The starting design is a nanobody of 118 residues directed at the putative toxin YafO from Gammaproteobacteria.

Target sequence: MPSVELHVSLIEALGQEEAERLKSLFFAYKADHRPETFGRDVPFDWPAHVAQSELRHIHLLSDEQITRYKRLGIRRQIKQTSDMFLVYVQHLTQRHRYLLIAVIPEPAHERCRRQLTRLPGYADIAEAFHSS

Starting nanobody sequence: EVQLQESGGGLVQAGGSLRLSCAASGSISNYLQIGWYRQAPGKQREVVAVILGGGGTWYVDSVKGRFTISRDNAKNTVYLQMNSLKPEDTAVYYCNVFYLTGGGKQEWGKGTLVTVSS

Predicted complex (target, then binder):
Amino acid sequence: MPSVELHVSLIEALGQEEAERLKSLFFAYKADHRPETFGRDVPFDWPAHVAQSELRHIHLLSDEQITRYKRLGIRRQIKQTSDMFLVYVQHLTQRHRYLLIAVIPEPAHERCRRQLTRLPGYADIAEAFHSS
Amino acid sequence: EVQLQESGGGLVQAGGSLRLSCAASGSISNYLQIGWYRQAPGKQREVVAVILGGGGTWYVDSVKGRFTISRDNAKNTVYLQMNSLKPEDTAVYYCNVFYLTGGGKQEWGKGTLVTVSS
């Protein structure tokens, strides 16, 4: 069974209630029940420090985006994109363990390109998690 | 069901200020984010400013330092203070709420027009 932890930075950013909602959705996702709001789930591949940390992000879809993908017949998770990211990491050796770290709001792609200092901080959090 | 209504738009000269309001018709609790978006004629809608459930804020570069998003929980209202307005800020401004209840719901206001003259 998946074990999902919330990093304090996520709780501080969203408040306790909304962080717990993300935790519940993520638990369902790793228990083979993907929420419709969870689209593309891929690692960060740049810069090298971030890529090496094994950080991943899930595209958080709006109901408008979900409706559009259904109308267009786009069913593959990898093709369901948005510009709002849930940042998380899976423990390197204890593969049932996950840490939810942050939400990057729209425009998430641009913020990542221009706010690299936040991603290095998330990478440090991921490295600490791997060592725990 | 939450309905959002923007107000405060209008015609203003470059260098001027406006304050937009976004009032919710029902209680907003447990949201991921509330944001202001804008759409100029012939352009795609773009995000302007966002406030997260815990109070953190984000701005697009073109408005950073000039616009301020804020929230009054007692009034169920979100504001966009727009200072040092430029003609490039001319657009219809929409407020938006994104919340996870019901699988990632998004609610949009109807928009308020801001026109900045030179």
């Amino acid at each position: 069974m998946p074990s999902v932890e919330l990093h304090v930075s996520l709780i501080e950013a969203l408040g306790q209630e909304e962080a717990e909602r993300l935790k519940s959705l993520f638990f369902a996702y790793k228990a083979d029940h993907r929420p419709e709001t969870f689209g593309r789930d891929v690692p960060f591949d740049w810069p090298a420090h971030v890529a090496q940390s094994e950080l991943r992000h899930i595209h958080l879809l709006s109901d408008e985006q979900i409706t559009r993908y259904k109308r267009l017949g786009i069913r593959r998770q990898i093709k369901q994109t948005s510009d709002m990211f849930l940042v998380y990491v899976q423990h390197l050796t204890q593969r049932h363990r996950y840490l939810l770290i942050a939400v990057i709001p729209e425009p998430a792609h641009e913020r990542c390109r221009r706010q690299l200092t936040r991603l290095p901080g998330y990478a440090d959090i991921a490295e600490a998690f791997h060592s725990s | 069901e939450v309905q959002l209504q923007e107000s405060g738009g209008g015609l203003v000269q470059a260098g001027g200020s406006l304050r937009l309001s976004c009032a919710a018709s029902g209680s907003i609790s447990n949201y991921l984010q509330i944001g202001w978006y804008r759409q100029a004629p012939g352009k795609q809608r773009e995000v302007v400013a966002v406030i997260l459930g815990g109070g953190g804020t984000w701005y697009v570069d073109s408005v950073k330092g000039r616009f301020t998003i804020s929230r009054d929980n007692a009034k169920n209202t979100v504001y966009l203070q727009m200072n040092s307005l430029k003609p490039e800020d001319t657009a219809v401004y929409y407020c938006n709420v994104f919340y996870l209840t019901g699988g990632g719901k998004q609610e949009w206001g109807k928009g308020t027009l801001v026109t900045v003259s030179s």

Numbering is sequential along each chain, with no antibody scheme applied. All structures and all changes in binding described here are computed, and none has been checked by experiment.

The nanobody sits on YafO with all three CDRs and part of its framework. CDR1 faces the target's helical L14, E17 and R21 and its strand residue M84, while CDR2 meets target A13, P105 and R111. CDR3 reaches from target R21, L22 and L25 across to L61, S62 and D63. In the framework, Y37 hydrogen-bonds to target E106 and D61 forms a salt bridge with target R114. Each trial alters the incumbent, the best design so far, and is compared with it.

The outcome of the first trial, G55M/K105F, is a predicted loss of binding. Binder G55 in CDR2 only grazes target A13, and K105 in CDR3 lies at the edge of target D63. The variant cannot be placed reliably. Removing a positive charge near an aspartate may contribute, but the effects of the two substitutions cannot be separated.

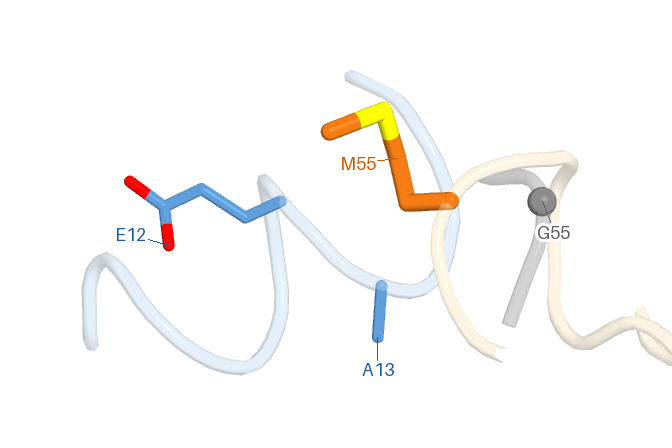
G55M near target E12 and A13, with the old side chain gray, the new one orange and target residues blue. Each close-up shows one of several predicted models, with close polar atoms joined by dashes; some don't hold up in repeat predictions, and the text doesn't count them.

The binder bearing L52T/G55K is predicted to engage the target about as tightly as the incumbent. In CDR2, position 52 exchanges packing against target P105 for a hydroxyl that can hydrogen-bond to the backbone of target A13, while K55 finds no lasting partner. Binder K105 gains a salt bridge to target D63, and N30 stops packing against target E17. These changes may cancel, and the pair is not kept.

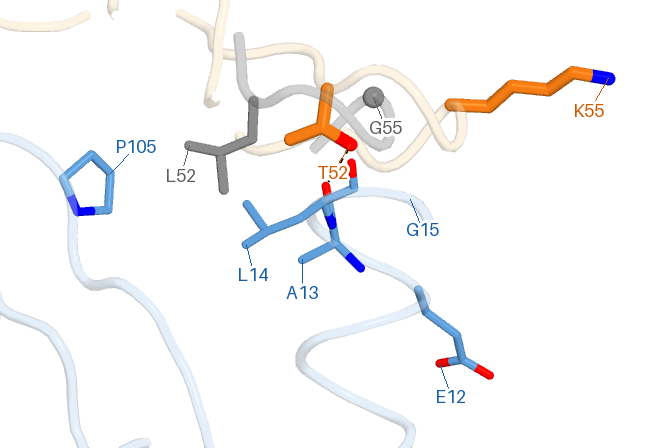
L52T/G55K with target E12, A13, L14, G15 and P105.

After N30W/G103L, the binder is predicted to bind more loosely, and its position becomes uncertain. N30 in CDR1 originally hydrogen-bonds to target E17 and rests against R21, whereas G103 in CDR3 brushes target T37 and I66. Either bulky replacement could be hard to accommodate.

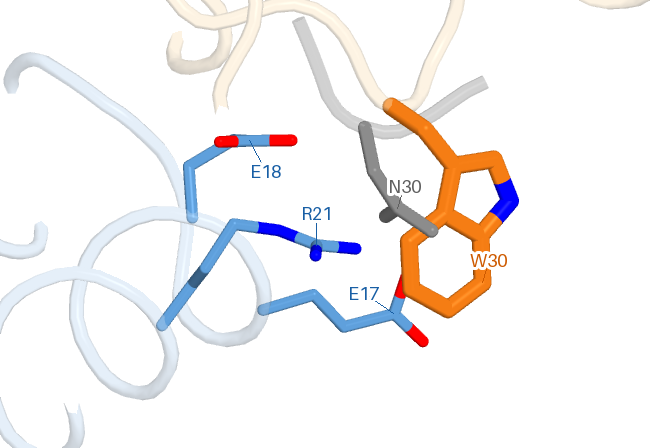
N30W beside target E17, E18 and R21.

The outcome of G103S alone is a computed loss of binding, again without a dependable placement. The glycine's faint contacts do not explain this. Since even serine is disfavored, and leucine also appeared in a weaker variant, CDR3 may need the backbone freedom of glycine here.

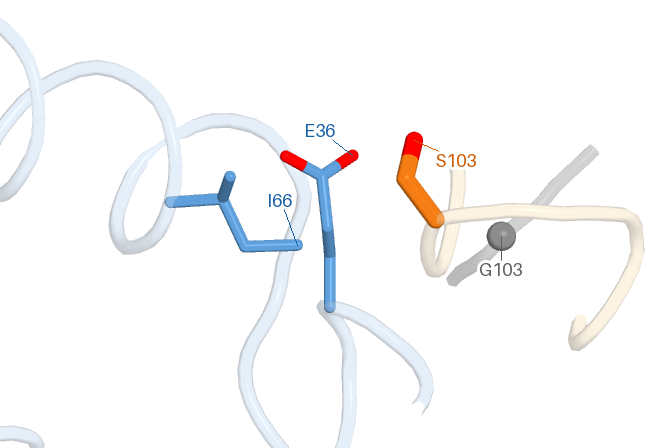
G103S near target E36 and I66.

The binder bearing N30D/F98T is expected to engage the target far less tightly than the incumbent. No trustworthy complex emerges. Aspartate puts a negative charge where N30 bonded to the acidic target E17, and threonine removes the CDR3 ring that lay against target L61, S62 and M84. Both are plausible costs.

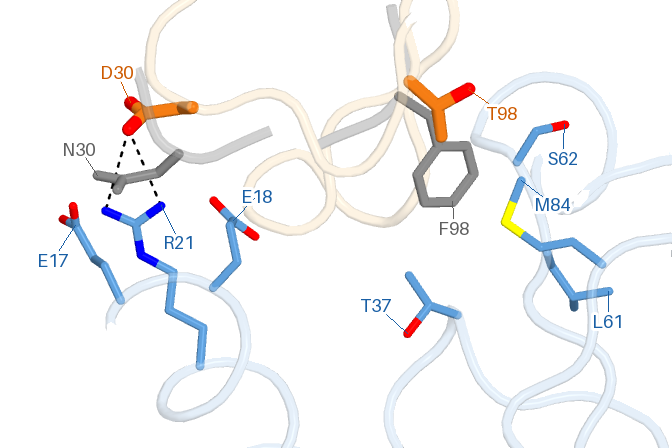
N30D/F98T with target E17, E18, R21, L61, S62 and M84.

After L32H/T101S, the binder is predicted to bind much more loosely, with no settled orientation. L32 in CDR1 leans on target L14, while T101 in CDR3 hardly reaches target R21. A polar imidazole may suit the hydrophobic surroundings of position 32 poorly, although this trial does not isolate it.

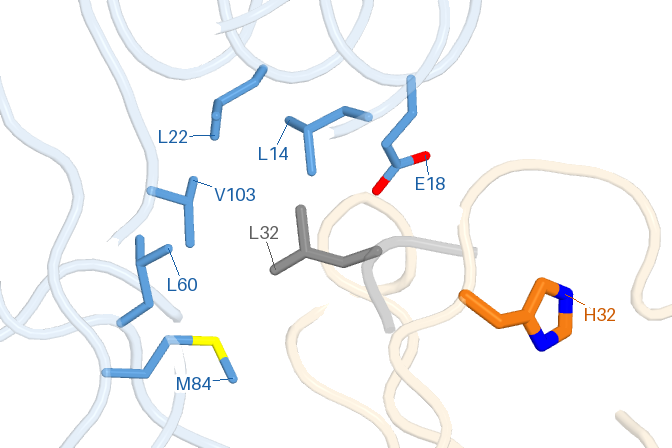
L32H among target L14, E18, L22, L60, M84 and V103.

The outcome of L52I is no real change in predicted binding. Isoleucine preserves the nonpolar contact that leucine makes with target P105, and binder Q33 adds a hydrogen bond to the backbone of target E106. Position 52 appears tolerant of altered branching, but the incumbent stays.

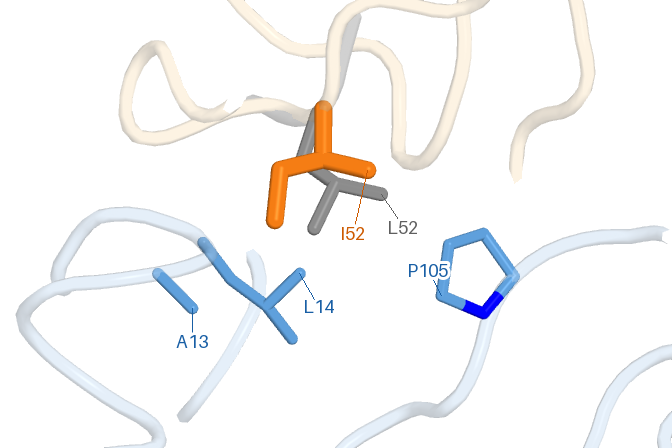
L52I with target A13, L14 and P105.

The binder bearing L52T/L100I is modelled as engaging the target less tightly than the incumbent. Its placement is unresolved. L100 in CDR3 originally nestles against target R21, L22 and L25. Because L52T was tolerated in another pairing, suspicion falls on I100, whose branch near the backbone may fit this helical surface less well.

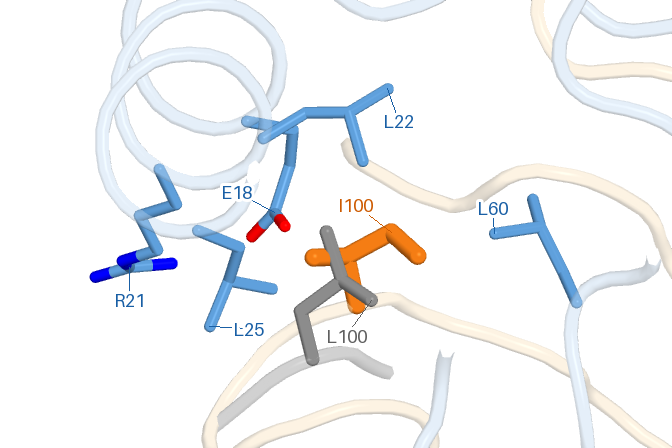
L100I with target E18, R21, L22, L25 and L60.

After L100F/T101N, the binder is expected to bind more loosely and cannot be positioned with confidence. A rigid ring replaces the leucine on the same helical patch, and an amide replaces the threonine near target R21. Crowding at position 100 is one possible cause.

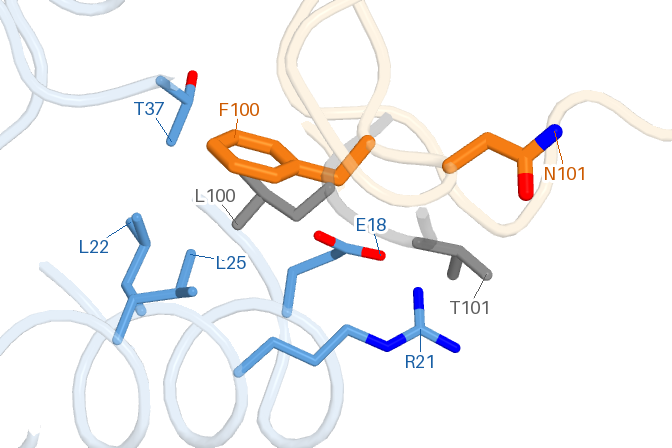
L100F/T101N with target E18, R21, L22, L25 and T37.

The outcome of L100M is a predicted loss of binding, with the complex again poorly defined. Methionine is nonpolar and close to leucine in size, so hydrophobicity alone seems insufficient. Together with the isoleucine and phenylalanine variants, this suggests that leucine's particular shape matters.

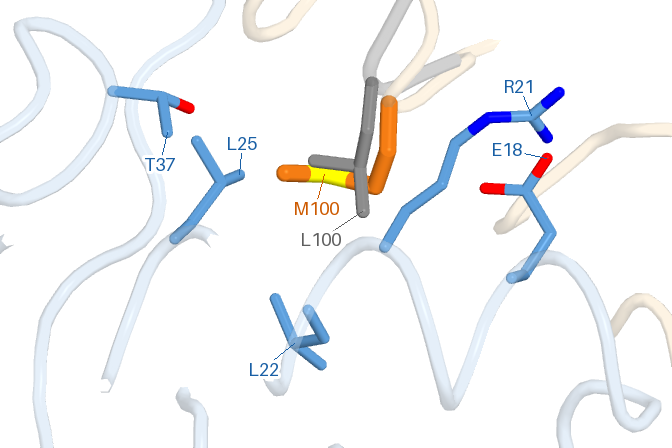
L100M with target E18, R21, L22, L25 and T37.

The binder bearing T101W is computed to engage the target about as tightly as the incumbent. The indole lies against target R21, which threonine scarcely reached. Aromatic rings often pair well with arginine, but this added contact brings no clear benefit and is not retained.

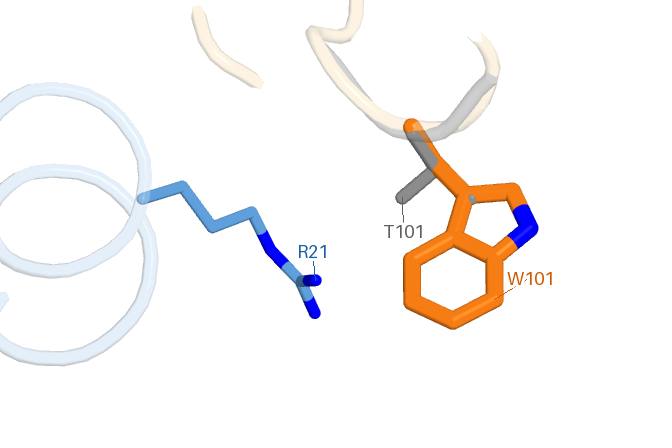
T101W beside target R21.

After G56A/Q106T, the binder is predicted to bind far more tightly, and this design becomes the incumbent. In CDR3, T106 keeps the glutamine's contact with target S62 and its backbone hydrogen bond to D63, and adds another bond to D63, as suits a short hydroxyl side chain beside a carboxylate. Framework W108 gains a hydrogen bond to target E64, while N30 and L32 lose their contacts with target E17 and L14, respectively. Position 56 in CDR2 has no persistent contact before or after. The contacts point toward T106, but neither substitution is tested alone.

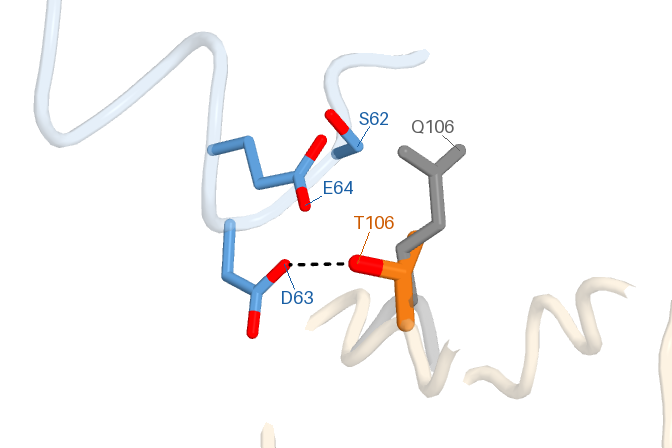
Q106T with target S62, D63 and E64.

The outcome of G54L/L100Y is a large predicted loss of binding. In the incumbent, G54 in CDR2 makes backbone-to-backbone hydrogen bonds with target A13 and L14, and L100 still rests on R21, L22 and L25. The variant has no reliable placement. A side chain at 54 could obstruct the close backbone approach, and tyrosine again departs from leucine's shape at 100.

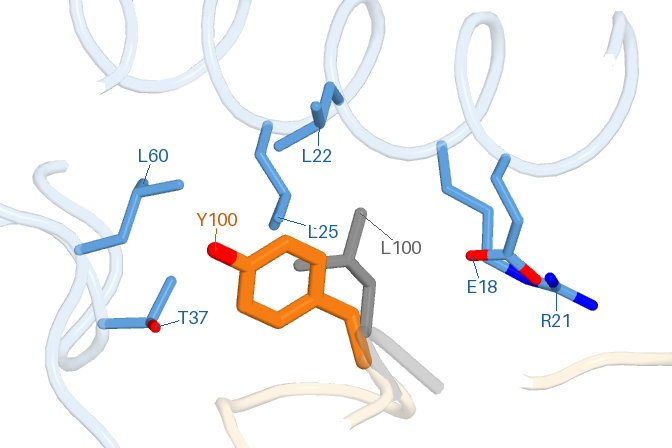
L100Y with target E18, R21, L22, L25, T37 and L60.

The binder bearing I28L/F98Y is predicted to engage the target more tightly than the incumbent, and replaces it. Tyrosine keeps an aromatic ring against target S62 and packs against M84, while hydrogen-bonding to T37 and the backbone of L61. Binder L32 also regains target L14. Neither residue at position 28 in CDR1 holds a contact, so the new hydroxyl is the likelier, though unproven, source of the gain.

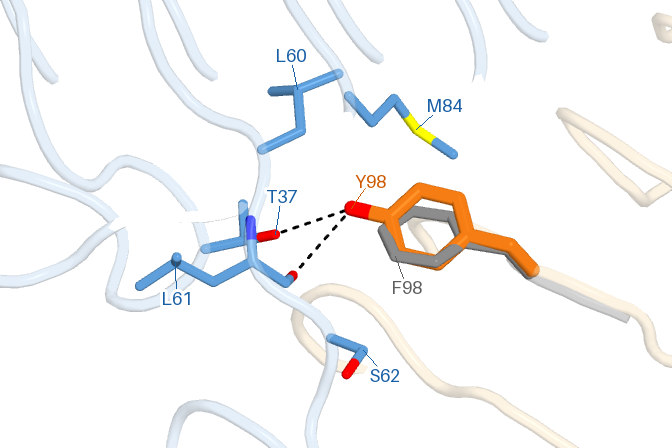
F98Y with target T37, L60, L61, S62 and M84.

After L32F, the binder is expected to bind far more tightly, and the substitution is carried forward. Leucine touches target L14 and E18 in the incumbent, whereas phenylalanine also reaches L60, M84 and V103. The larger ring appears to fill a mostly hydrophobic pocket between helix and strands, which would also explain the poor showing of the variant with polar histidine. Binder N30 now packs against and hydrogen-bonds to target R21, L100 shifts from R21 and L22 toward T37, and Y98 loses its bond to T37.

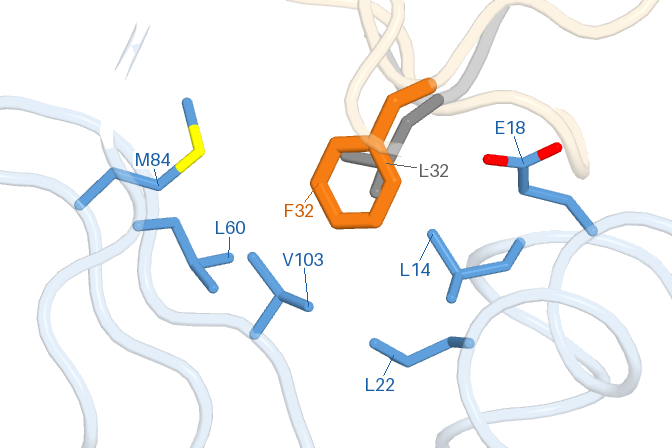
L32F among target L14, E18, L22, L60, M84 and V103.

The outcome of the double reversion F32L/Y98F is a computed loss of binding. Position 32 falls back to touching only target L14. F98 still lies against target L61, S62 and M84 but cannot hydrogen-bond to the L61 backbone. Binder L100 returns to target R21, L22 and L25, which apparently does not compensate, so F32 and Y98 remain.

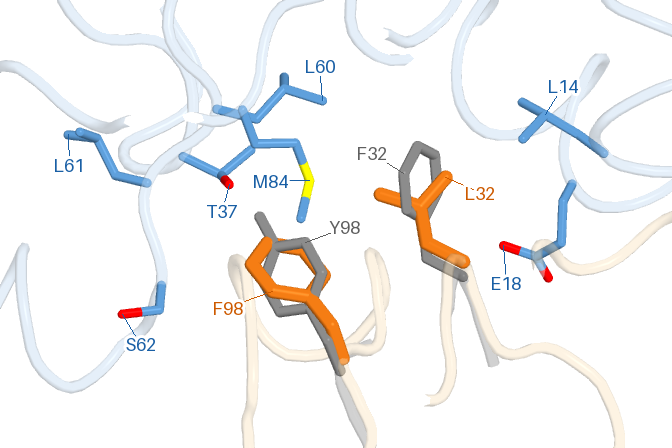
F32L/Y98F with target L14, E18, T37, L60, L61, S62 and M84.

The binder bearing Y31L/G53I is expected to engage the target far less tightly than the incumbent, and its placement is uncertain. Y31 in CDR1 only skims target E18, and G53 in CDR2 lies lightly against target A13, L14 and G15. Such marginal contacts do not account for the result, although crowding or altered loop shape might.

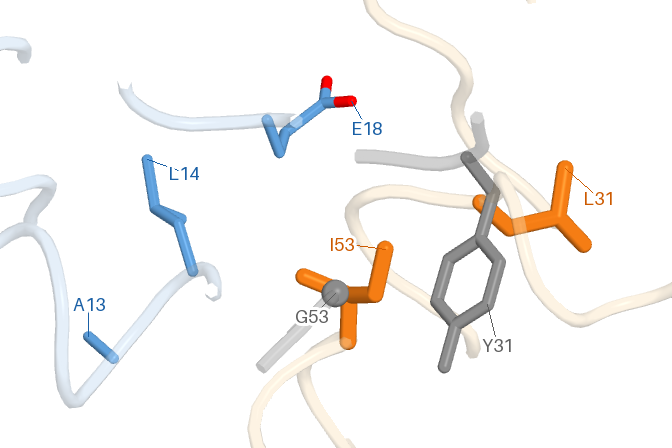
Y31L/G53I with target A13, L14 and E18.

The best design overall therefore carries I28L/L32F/G56A/F98Y/Q106T. It has a confidently modelled interface and is predicted to bind far more tightly than the starting nanobody.

Final sequence: EVQLQESGGGLVQAGGSLRLSCAASGSLSNYFQIGWYRQAPGKQREVVAVILGGGATWYVDSVKGRFTISRDNAKNTVYLQMNSLKPEDTAVYYCNVYYLTGGGKTEWGKGTLVTVSS

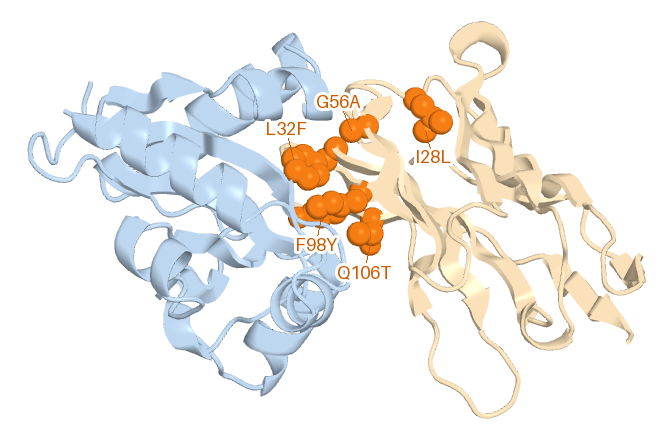
The final complex, with the target pale blue, the binder pale orange and side chains that differ from the start as orange spheres.

Against YafO, the predictions favor a large nonpolar ring at binder position 32, seated among target L14, L60, M84 and V103. They also favor tyrosine at 98, combining packing with a hydrogen bond to the target's L61 backbone, and threonine at 106 beside target D63, though both arrived with partner substitutions. Polar partners surround this core in the final model: binder G104 and K105 for target D63, W108 for E64, N30 for R21, Y37 for E106 and D61 for R114. Binder V50 and W58 cover target P105.

The predictions argue for keeping leucine at 100 and glycine at 103 and, less certainly, the glycines at 53 and 54, where CDR2 approaches the target's backbone. Histidine at 32, aspartate or tryptophan at 30 and threonine at 98 appear only in paired variants with weaker predicted binding and are best treated with caution. Positions 52 and 101 accept some variation, but the alternatives tried there offer no computed advantage.